The surface covered by this nanobody lies on an SGNH hydrolase-type esterase domain-containing protein from Cyprinoidei. It consists mostly of loops, with a few helix and strand residues, and it mixes leucines and prolines with charged and polar side chains.

Target sequence: ITTHSAVAMEIVYPADIKGDKRKASVLLLMDSIGKNIEPQKLFPRQRVLALHCRNTERVHELFTNDDLGSPQCIIIHTGTNDLHRLNEGTAKAMHEMAEKASQTFPTSRVLISTLLPRLDVPPSVIDQINEEVRHSCSSLPNVHLVHHSSVRPWHLYDGLHLNQDGVRIFAKAIKDVALGPILLNP

Starting nanobody: QVQLQESGGGLVQAGGSLRLSCAVSGSISSLLIVDWYRQAPGKQRELVASLIRYYPSNYADSVKGRFTITRDNAKNTVYLQMNSLKPEDTAVYYCHAAKLIDPDEDEVADYWGQGTQVTVSS

Modelled complex:
């Protein structure tokens, strides 16, 4: 597929990904918040496939339309872009995304990385959505949450995207859950 | 389009005060962040103070307690009050603002002023 914004932002097309997607041990699905993550540096001893997923609908499309094999770990950070369309319904959309991931990849560890602050949205809205996602996802057997309480507003260089310190803190939280005792020892 | 115009720089004795102004050509309320940066000769540009929507203002450790960032919505202007100035505060001070232009694509535009020189004599 071809998108105008994807070329300008170095977004990977699904067509480019399809040939290699089944062999990843770690699948990293992120919106622009993750744009400064270097996937191979984060997981240097694993085959990592990073795909841009601007919102929860894109994740559903990917799981429905593509053969992604059976990765050991699937990490998803999206949903913040759903806020302007869904408002309070964003938590339900994130839960449905997590449920779809759990059902599609029953032997994978599914990590749902919760929403970060963003300065166009009051913090109470973000906190409420994250709490609802924590609660609703607690019944999904292979779903684990990554919480980002250490990412603060001063880690957002433009009110939305992470500066260097923010990227380090964000990435560490993801890696700690992905590579912790749960991943190594079920 | 957002345009930023700094003013208020100049020469001041150590221990003195200056107030920098950043006039914004659009509504300040439409901006996610309004910051002051500074750059001394041969040094990297560094963040000095931030107005952060929904949160308390943030300051670099080197200026905390001496500098205060405020805004005046009626004048569409952001201020940096600089007290107890030291020679190491000598730099060009830049106003910076960020505006969300497409929330569905996470597109943010950054705007910079031309800078105003602050020189603190010993």
């Amino acid at each position: 597929i071809t998108t105008h914004s994807a070329v300008a932002m170095e977004i990977v097309y699904p067509a480019d990904i399809k040939g290699d997607k089944r062999k990843a041990s770690v699948l990293l699905l992120m919106d622009s918040i993750g744009k400064n993550i270097e996937p191979q540096k984060l997981f240097p001893r694993q085959r990592v496939l990073a795909l841009h997923c601007r919102n929860t609908e894109r994740v559903h499309e990917l799981f429905t339309n593509d053969d992604l094999g059976s990765p050991q770990c699937i990490i998803i950070h999206t949903g913040t872009n759903d806020l302007h369309r869904l408002n309070e319904g964003t938590a339900k959309a994130m839960h449905e995304m997590a449920e779809k991931a759990s059902q599609t990849f029953p032997t994978s560890r599914v990590l749902i990385s919760t929403l970060l602050p963003r300065l166009d949205v009051p913090p109470s809205v973000i906190d409420q959505i994250n709490e609802e996602v924590r609660h609703s996802c607690s019944s999904l057997p292979n779903v684990h949450l990554v919480h980002h309480s250490s990412v603060r507003p001063w880690h957002l260089y433009d009110g939305l995207h992470l500066n260097q310190d923010g990227v380090r803190i964000f990435a560490k939280a993801i890696k700690d859950v992905a590579l912790g005792p749960i991943l190594l020892n079920p | 389009q957002v345009q930023l115009q700094e003013s208020g720089g100049g020469l001041v004795q150590a221990g003195g005060s200056l107030r920098l102004s950043c006039a914004v050509s659009g509504s300040i309320s439409s901006l996610l962040i309004v910051d002051w940066y500074r750059q001394a000769p041969g040094k990297q540009r560094e963040l000095v103070a931030s107005l952060i929507r929904y949160y308390p203002s943030n300051y670099a450790d080197s200026v905390k307690g001496r500098f205060t960032i405020t805004r005046d919505n009626a004048k569409n202007t952001v201020y940096l009050q600089m007290n107890s100035l030291k020679p190491e505060d000598t730099a060009v001070y830049y106003c910076h603002a960020a505006k969300l232009i497409d929330p569905d694509e996470d597109e943010v535009a950054d705007y910079w002023g031309q800078g105003t020189q602050v020189t603190v004599s010993s």

All structures here are models, and every effect on binding is a computed estimate that no experiment has checked. Residues are numbered sequentially along each chain, not by an antibody scheme. Each variant is made from, and compared with, the best design so far, called the reference. Edits always refer to the nanobody.

The first edit is Y54S in CDR2, where the tyrosine rests against target L119, V121, P122 and P123. Predicted binding is sharply reduced, and the starting design remains the reference. The variant cannot be placed reliably on the target, so its contacts are unknown. Serine is probably too small and polar to cover this nonpolar stretch as the ring does.

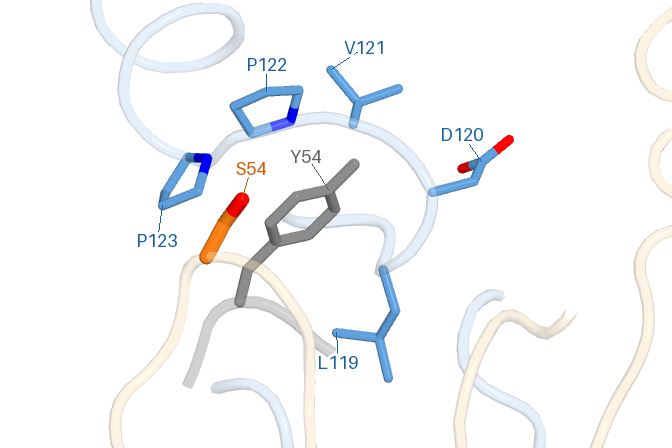
Y54S beside target L119 through P123, with the old side chain in gray, the new one in orange and target residues in blue. In every panel, a dashed line is a polar contact in that particular model; the discussion ignores those that don't recur across predictions.

Y55I changes the neighboring tyrosine, which touches target L119, P123 and P153. This variant ranks far worse and is dropped. Its binding position is also uncertain. Since isoleucine is hydrophobic, the result suggests that nonpolar character is not enough here, and that the reach and flat face of the ring matter.

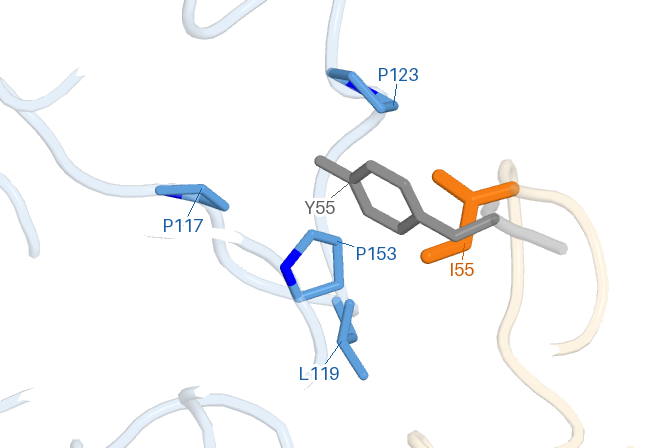
Y55I with target P117, L119, P123 and P153.

In CDR3, L100W replaces a leucine that lies against target D120. Predicted affinity is much lower, so leucine stays. No dependable model of the complex emerges, but the bulky indole may be hard to fit beside this target loop.

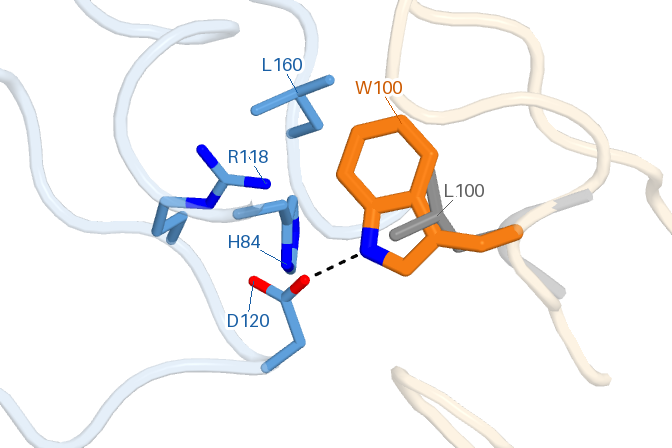
L100W near target H84, R118, D120 and L160.

D106G removes a well-connected CDR3 side chain. The aspartate forms hydrogen bonds with target S32 and N81 and a salt bridge with R118, touches L160, and bonds to H161 through its backbone. It also sits near the like charge of target D31. Predicted binding is improved, and the variant becomes the reference.

Glycine makes backbone hydrogen bonds to target N81 and H161. Elsewhere, binder Y54 gains contact with target D120, while binder L32, I33 and L100 lose contact with target L119, G159 and D120, respectively. A carboxylate must shed water to enter an interface, and here that cost, perhaps with some repulsion, may exceed what its bonds return.

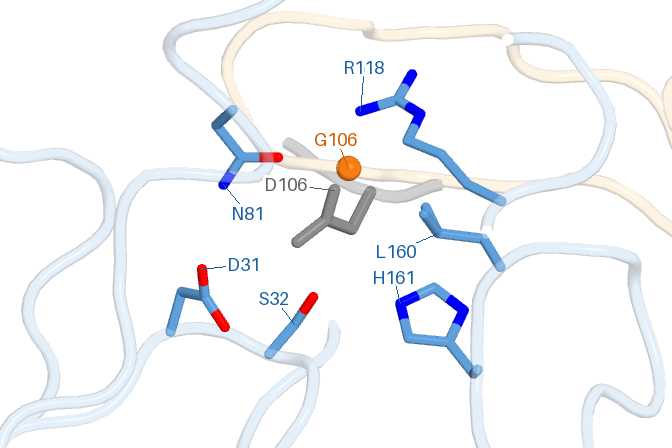
D106G among target D31, S32, N81, R118, L160 and H161.

Y54R returns to the tyrosine that now covers target D120 through P123. The variant is predicted to bind more weakly and is set aside. Arginine forms a hydrogen bond with the backbone of target L119, but of the ring's partners it keeps only P122. As with serine, the likely problem is the loss of broad contact with the loop.

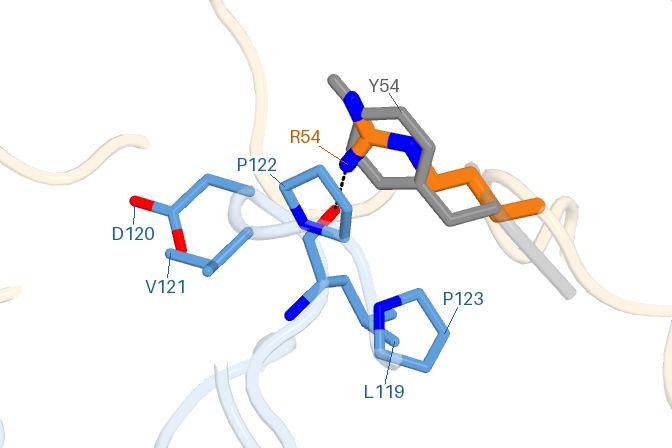
Y54R alongside target L119, D120, V121, P122 and P123.

D110Q alters a CDR3 aspartate that only grazes target T2 and D158. It ranks better and is carried forward with D106G. The glutamine settles against target Y157 and D158, plausibly because a neutral amide can approach an acidic residue more easily than another carboxylate can.

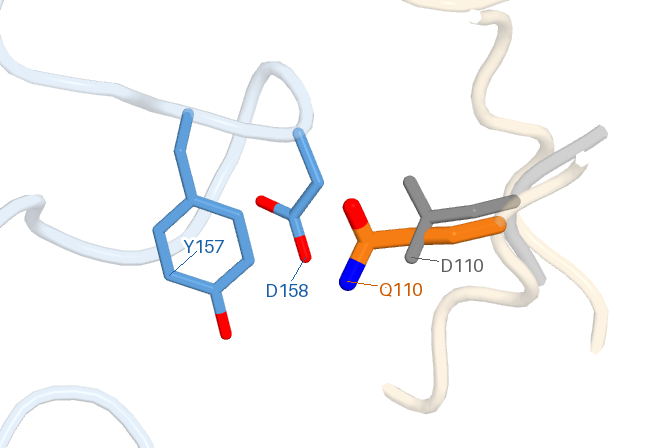
D110Q with target Y157 and D158.

In CDR1, L32H replaces a leucine that contacts target D120 and D158. The edit is expected to hurt and is not kept. Histidine touches target L119 and D120, and the surrounding contacts shift. Binder L100 now meets target D120 and G159, and binder P103 meets target R118. Meanwhile, binder Y54 leaves target D120, and hydrogen bonds from binder D104 to target H84 and from binder G106 to target N81 disappear. These losses may outweigh the gains.

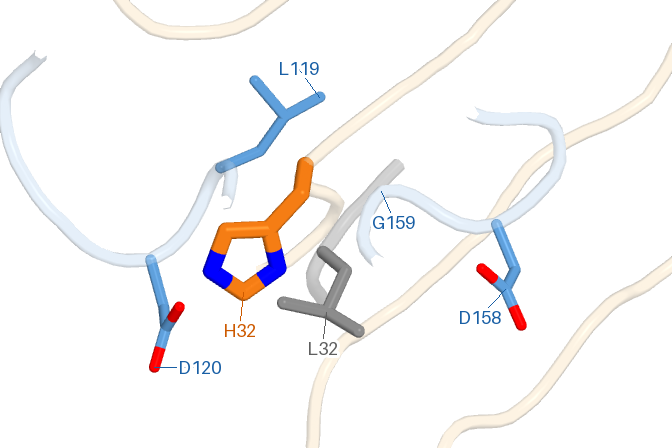
L32H near target L119, D120, D158 and G159.

V108T swaps a methyl group for a hydroxyl on a CDR3 valine that sits against target D158, L160 and H161. Predicted affinity is higher, making this the new reference. Threonine stays in contact with target D158 and L160 and adds a hydrogen bond to D158. It may help by offering the carboxylate a partner while preserving the branched shape of valine.

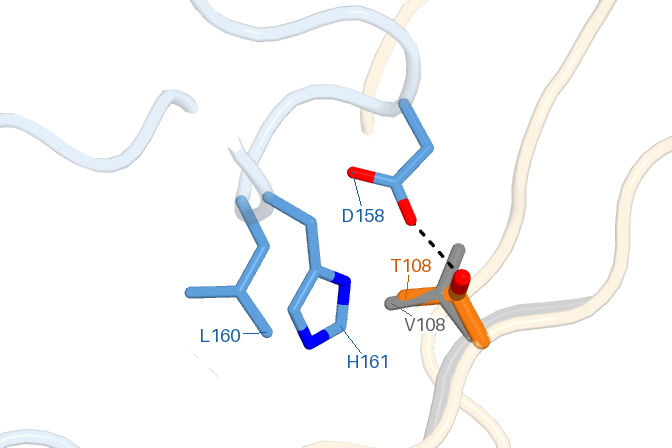
V108T beside target D158, L160 and H161.

G106D restores aspartate in place of the glycine whose backbone bonds to target N81 and H161. Predicted binding is reduced, so glycine is retained. The aspartate keeps both backbone bonds, touches target N81 and L160 and regains the salt bridge with R118, while binder Y54 picks up target L119. Glycine has now ranked above aspartate in two backgrounds, which supports the idea that housing this charge costs more than its contacts repay.

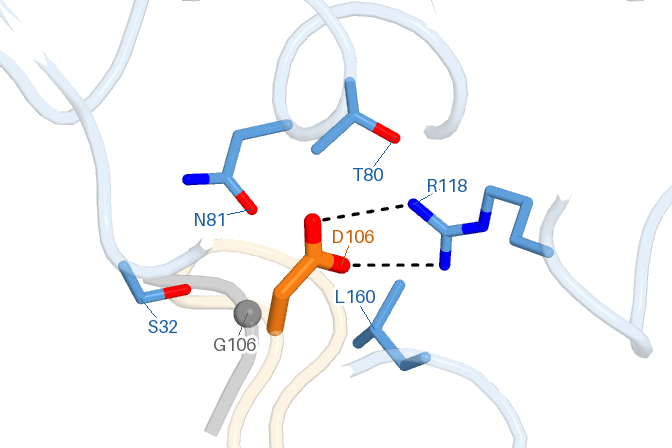
G106D among target S32, T80, N81, R118 and L160.

R53Y changes a CDR2 arginine that has only slight contact with target L119 and D120. Predicted binding is essentially unchanged, and the reference keeps arginine. The tyrosine finds no lasting partner, and binder I52 loses contact with target P153. Position 53 appears to contribute little with either residue.

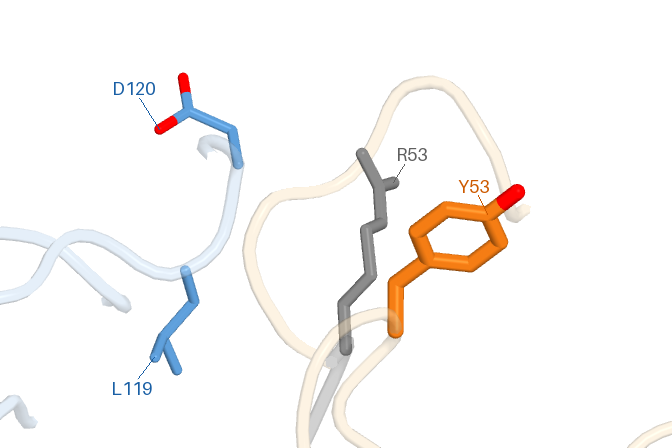
R53Y with target L119 and D120.

A98L enlarges a CDR3 alanine that rests on target D158. The variant ranks far worse and is discarded. Leucine still touches D158, but binder L32 and I33 both lose that contact, and binder E105 loses its hydrogen bond to target H52. New contacts link binder L32, L100 and P103 to target L119, D120 and R118, respectively. The larger side chain probably acts as a wedge, displacing CDR1 from target D158.

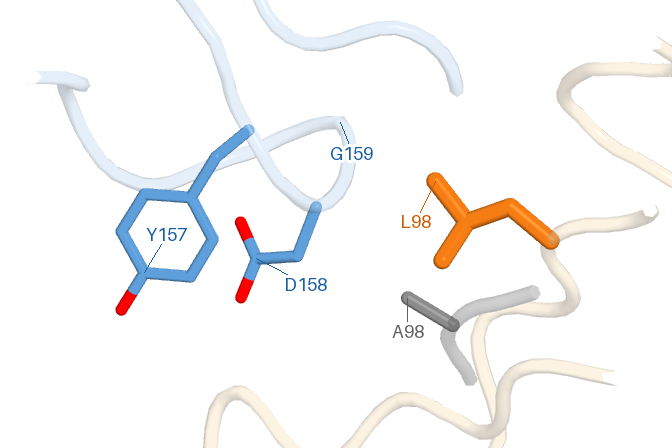
A98L beside target Y157, D158 and G159.

I52L moves a branch point in a CDR2 side chain that contacts target L119 and P153. The variant is predicted to bind more tightly and takes over as the reference. Leucine keeps only the contact with target P153, so the contacts do not explain the gain.

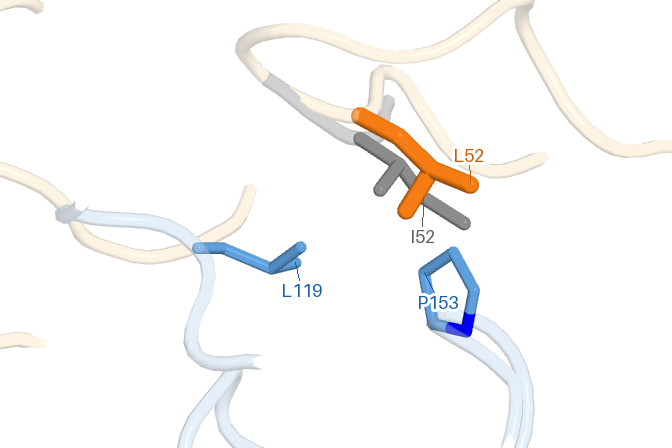
I52L with target L119 and P153.

T108V reverses an earlier edit, removing the threonine that touches target D158 and L160 and forms a hydrogen bond with D158. The variant ranks about level with the reference, which keeps threonine. Valine gives up the hydrogen bond but contacts target D158, L160 and H161. This tempers the earlier reading, since any advantage from the hydroxyl seems small or dependent on the rest of the design.

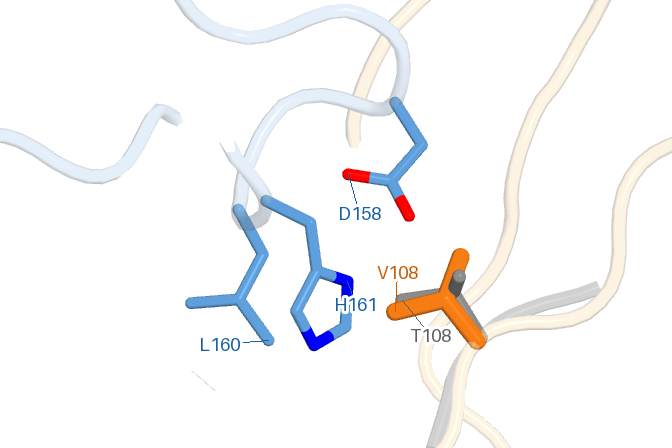
T108V near target D158, L160 and H161.

L100Y replaces a leucine that by now only brushes target R118, D120 and L160. Predicted affinity is lower, and the edit is left out. Tyrosine forms hydrogen bonds with target R118 and D120, lies against D120, D158 and L160, and makes a backbone-to-backbone bond with D158. However, binder E105 loses its hydrogen bond to target H52, and binder T108 loses contact with target L160. Together with the tryptophan result, this suggests that a large ring here disturbs the fit of CDR3, even when the ring itself is well connected.

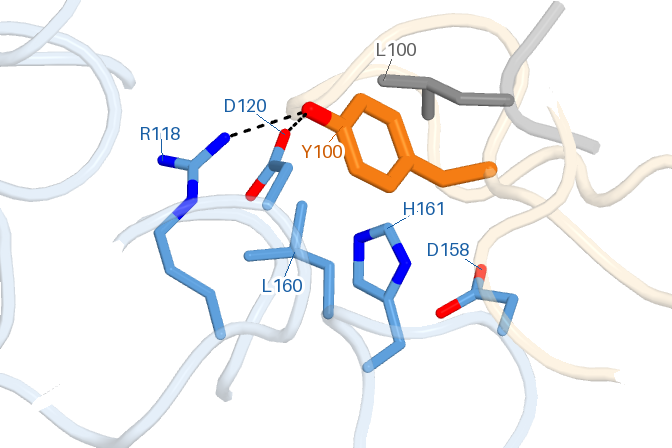
L100Y with target R118, D120, D158, L160 and H161, showing the old binder superimposed on the new pose.

E105D shortens a CDR3 glutamate that forms a hydrogen bond with target H52 and lies along target R54 in a salt bridge. Predicted affinity is about the same, and glutamate stays. Aspartate retains only the salt bridge, which suggests that the other contacts add little.

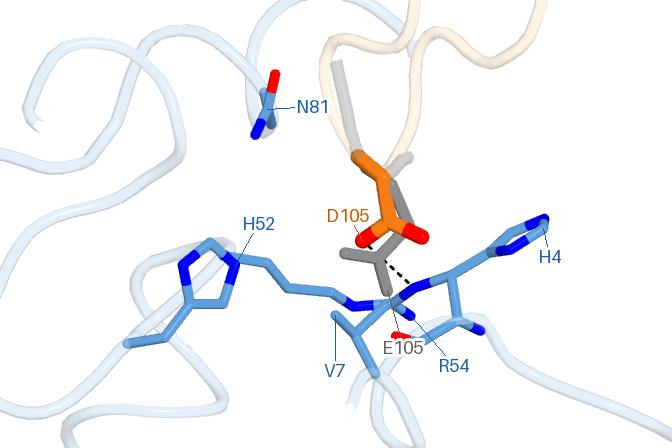
E105D among target H4, V7, H52, R54 and N81.

E107D makes the same substitution at a CDR3 glutamate with no persistent target contact. It is expected neither to help nor to hurt, and the reference stands. Aspartate also lacks a steady partner, which probably explains why the difference in length has so little effect.

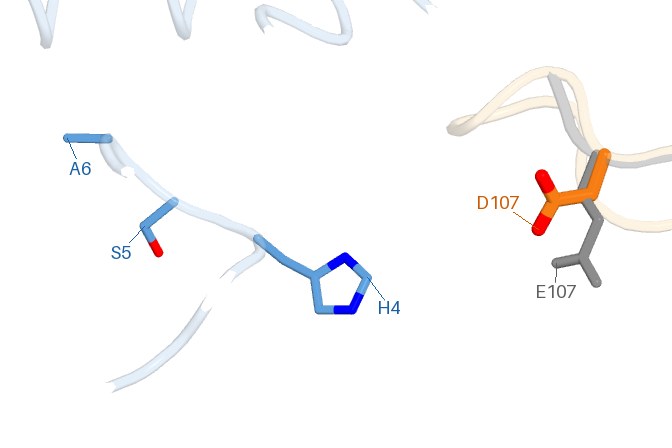
E107D with target H4, S5 and A6.

The best design overall is I52L+D106G+V108T+D110Q. It ranks far better than the starting nanobody, and its interface is modeled with confidence.

Final nanobody: QVQLQESGGGLVQAGGSLRLSCAVSGSISSLLIVDWYRQAPGKQRELVASLLRYYPSNYADSVKGRFTITRDNAKNTVYLQMNSLKPEDTAVYYCHAAKLIDPDEGETAQYWGQGTQVTVSS

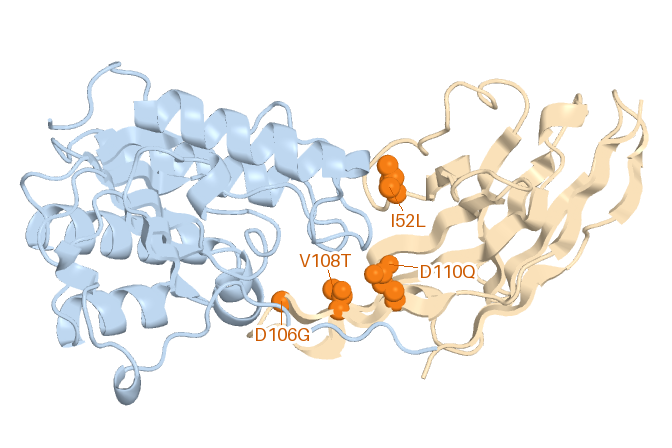
The whole final complex, with the target in pale blue, the nanobody in pale orange and the side chains that differ from the start as orange spheres.

The predictions favor a binder that covers the target's nonpolar patch, formed by L119, V121, P122, P123 and P153, with tyrosines at binder positions 54 and 55, and with leucine in preference to isoleucine at 52. Around target D158, they favor uncharged binder residues that fit together closely: leucine at 32 beside the untested I33, a small alanine at 98, threonine or valine at 108, and glutamine at 110. Glycine is preferred at binder position 106, where the backbone alone bonds to target N81 and H161. Either acidic residue at binder position 105 pairs with target R54, while binder positions 53 and 107 tolerate the edits tried.

The changes to avoid in the binder, according to these models, are removing either CDR2 tyrosine ring, adding bulk at 98 or 100, placing histidine at 32, and using aspartate at 106 or 110. Extra hydrogen bonds and salt bridges do not reliably raise predicted affinity on this surface, so each is best weighed against the charge it buries and the neighboring contacts it displaces.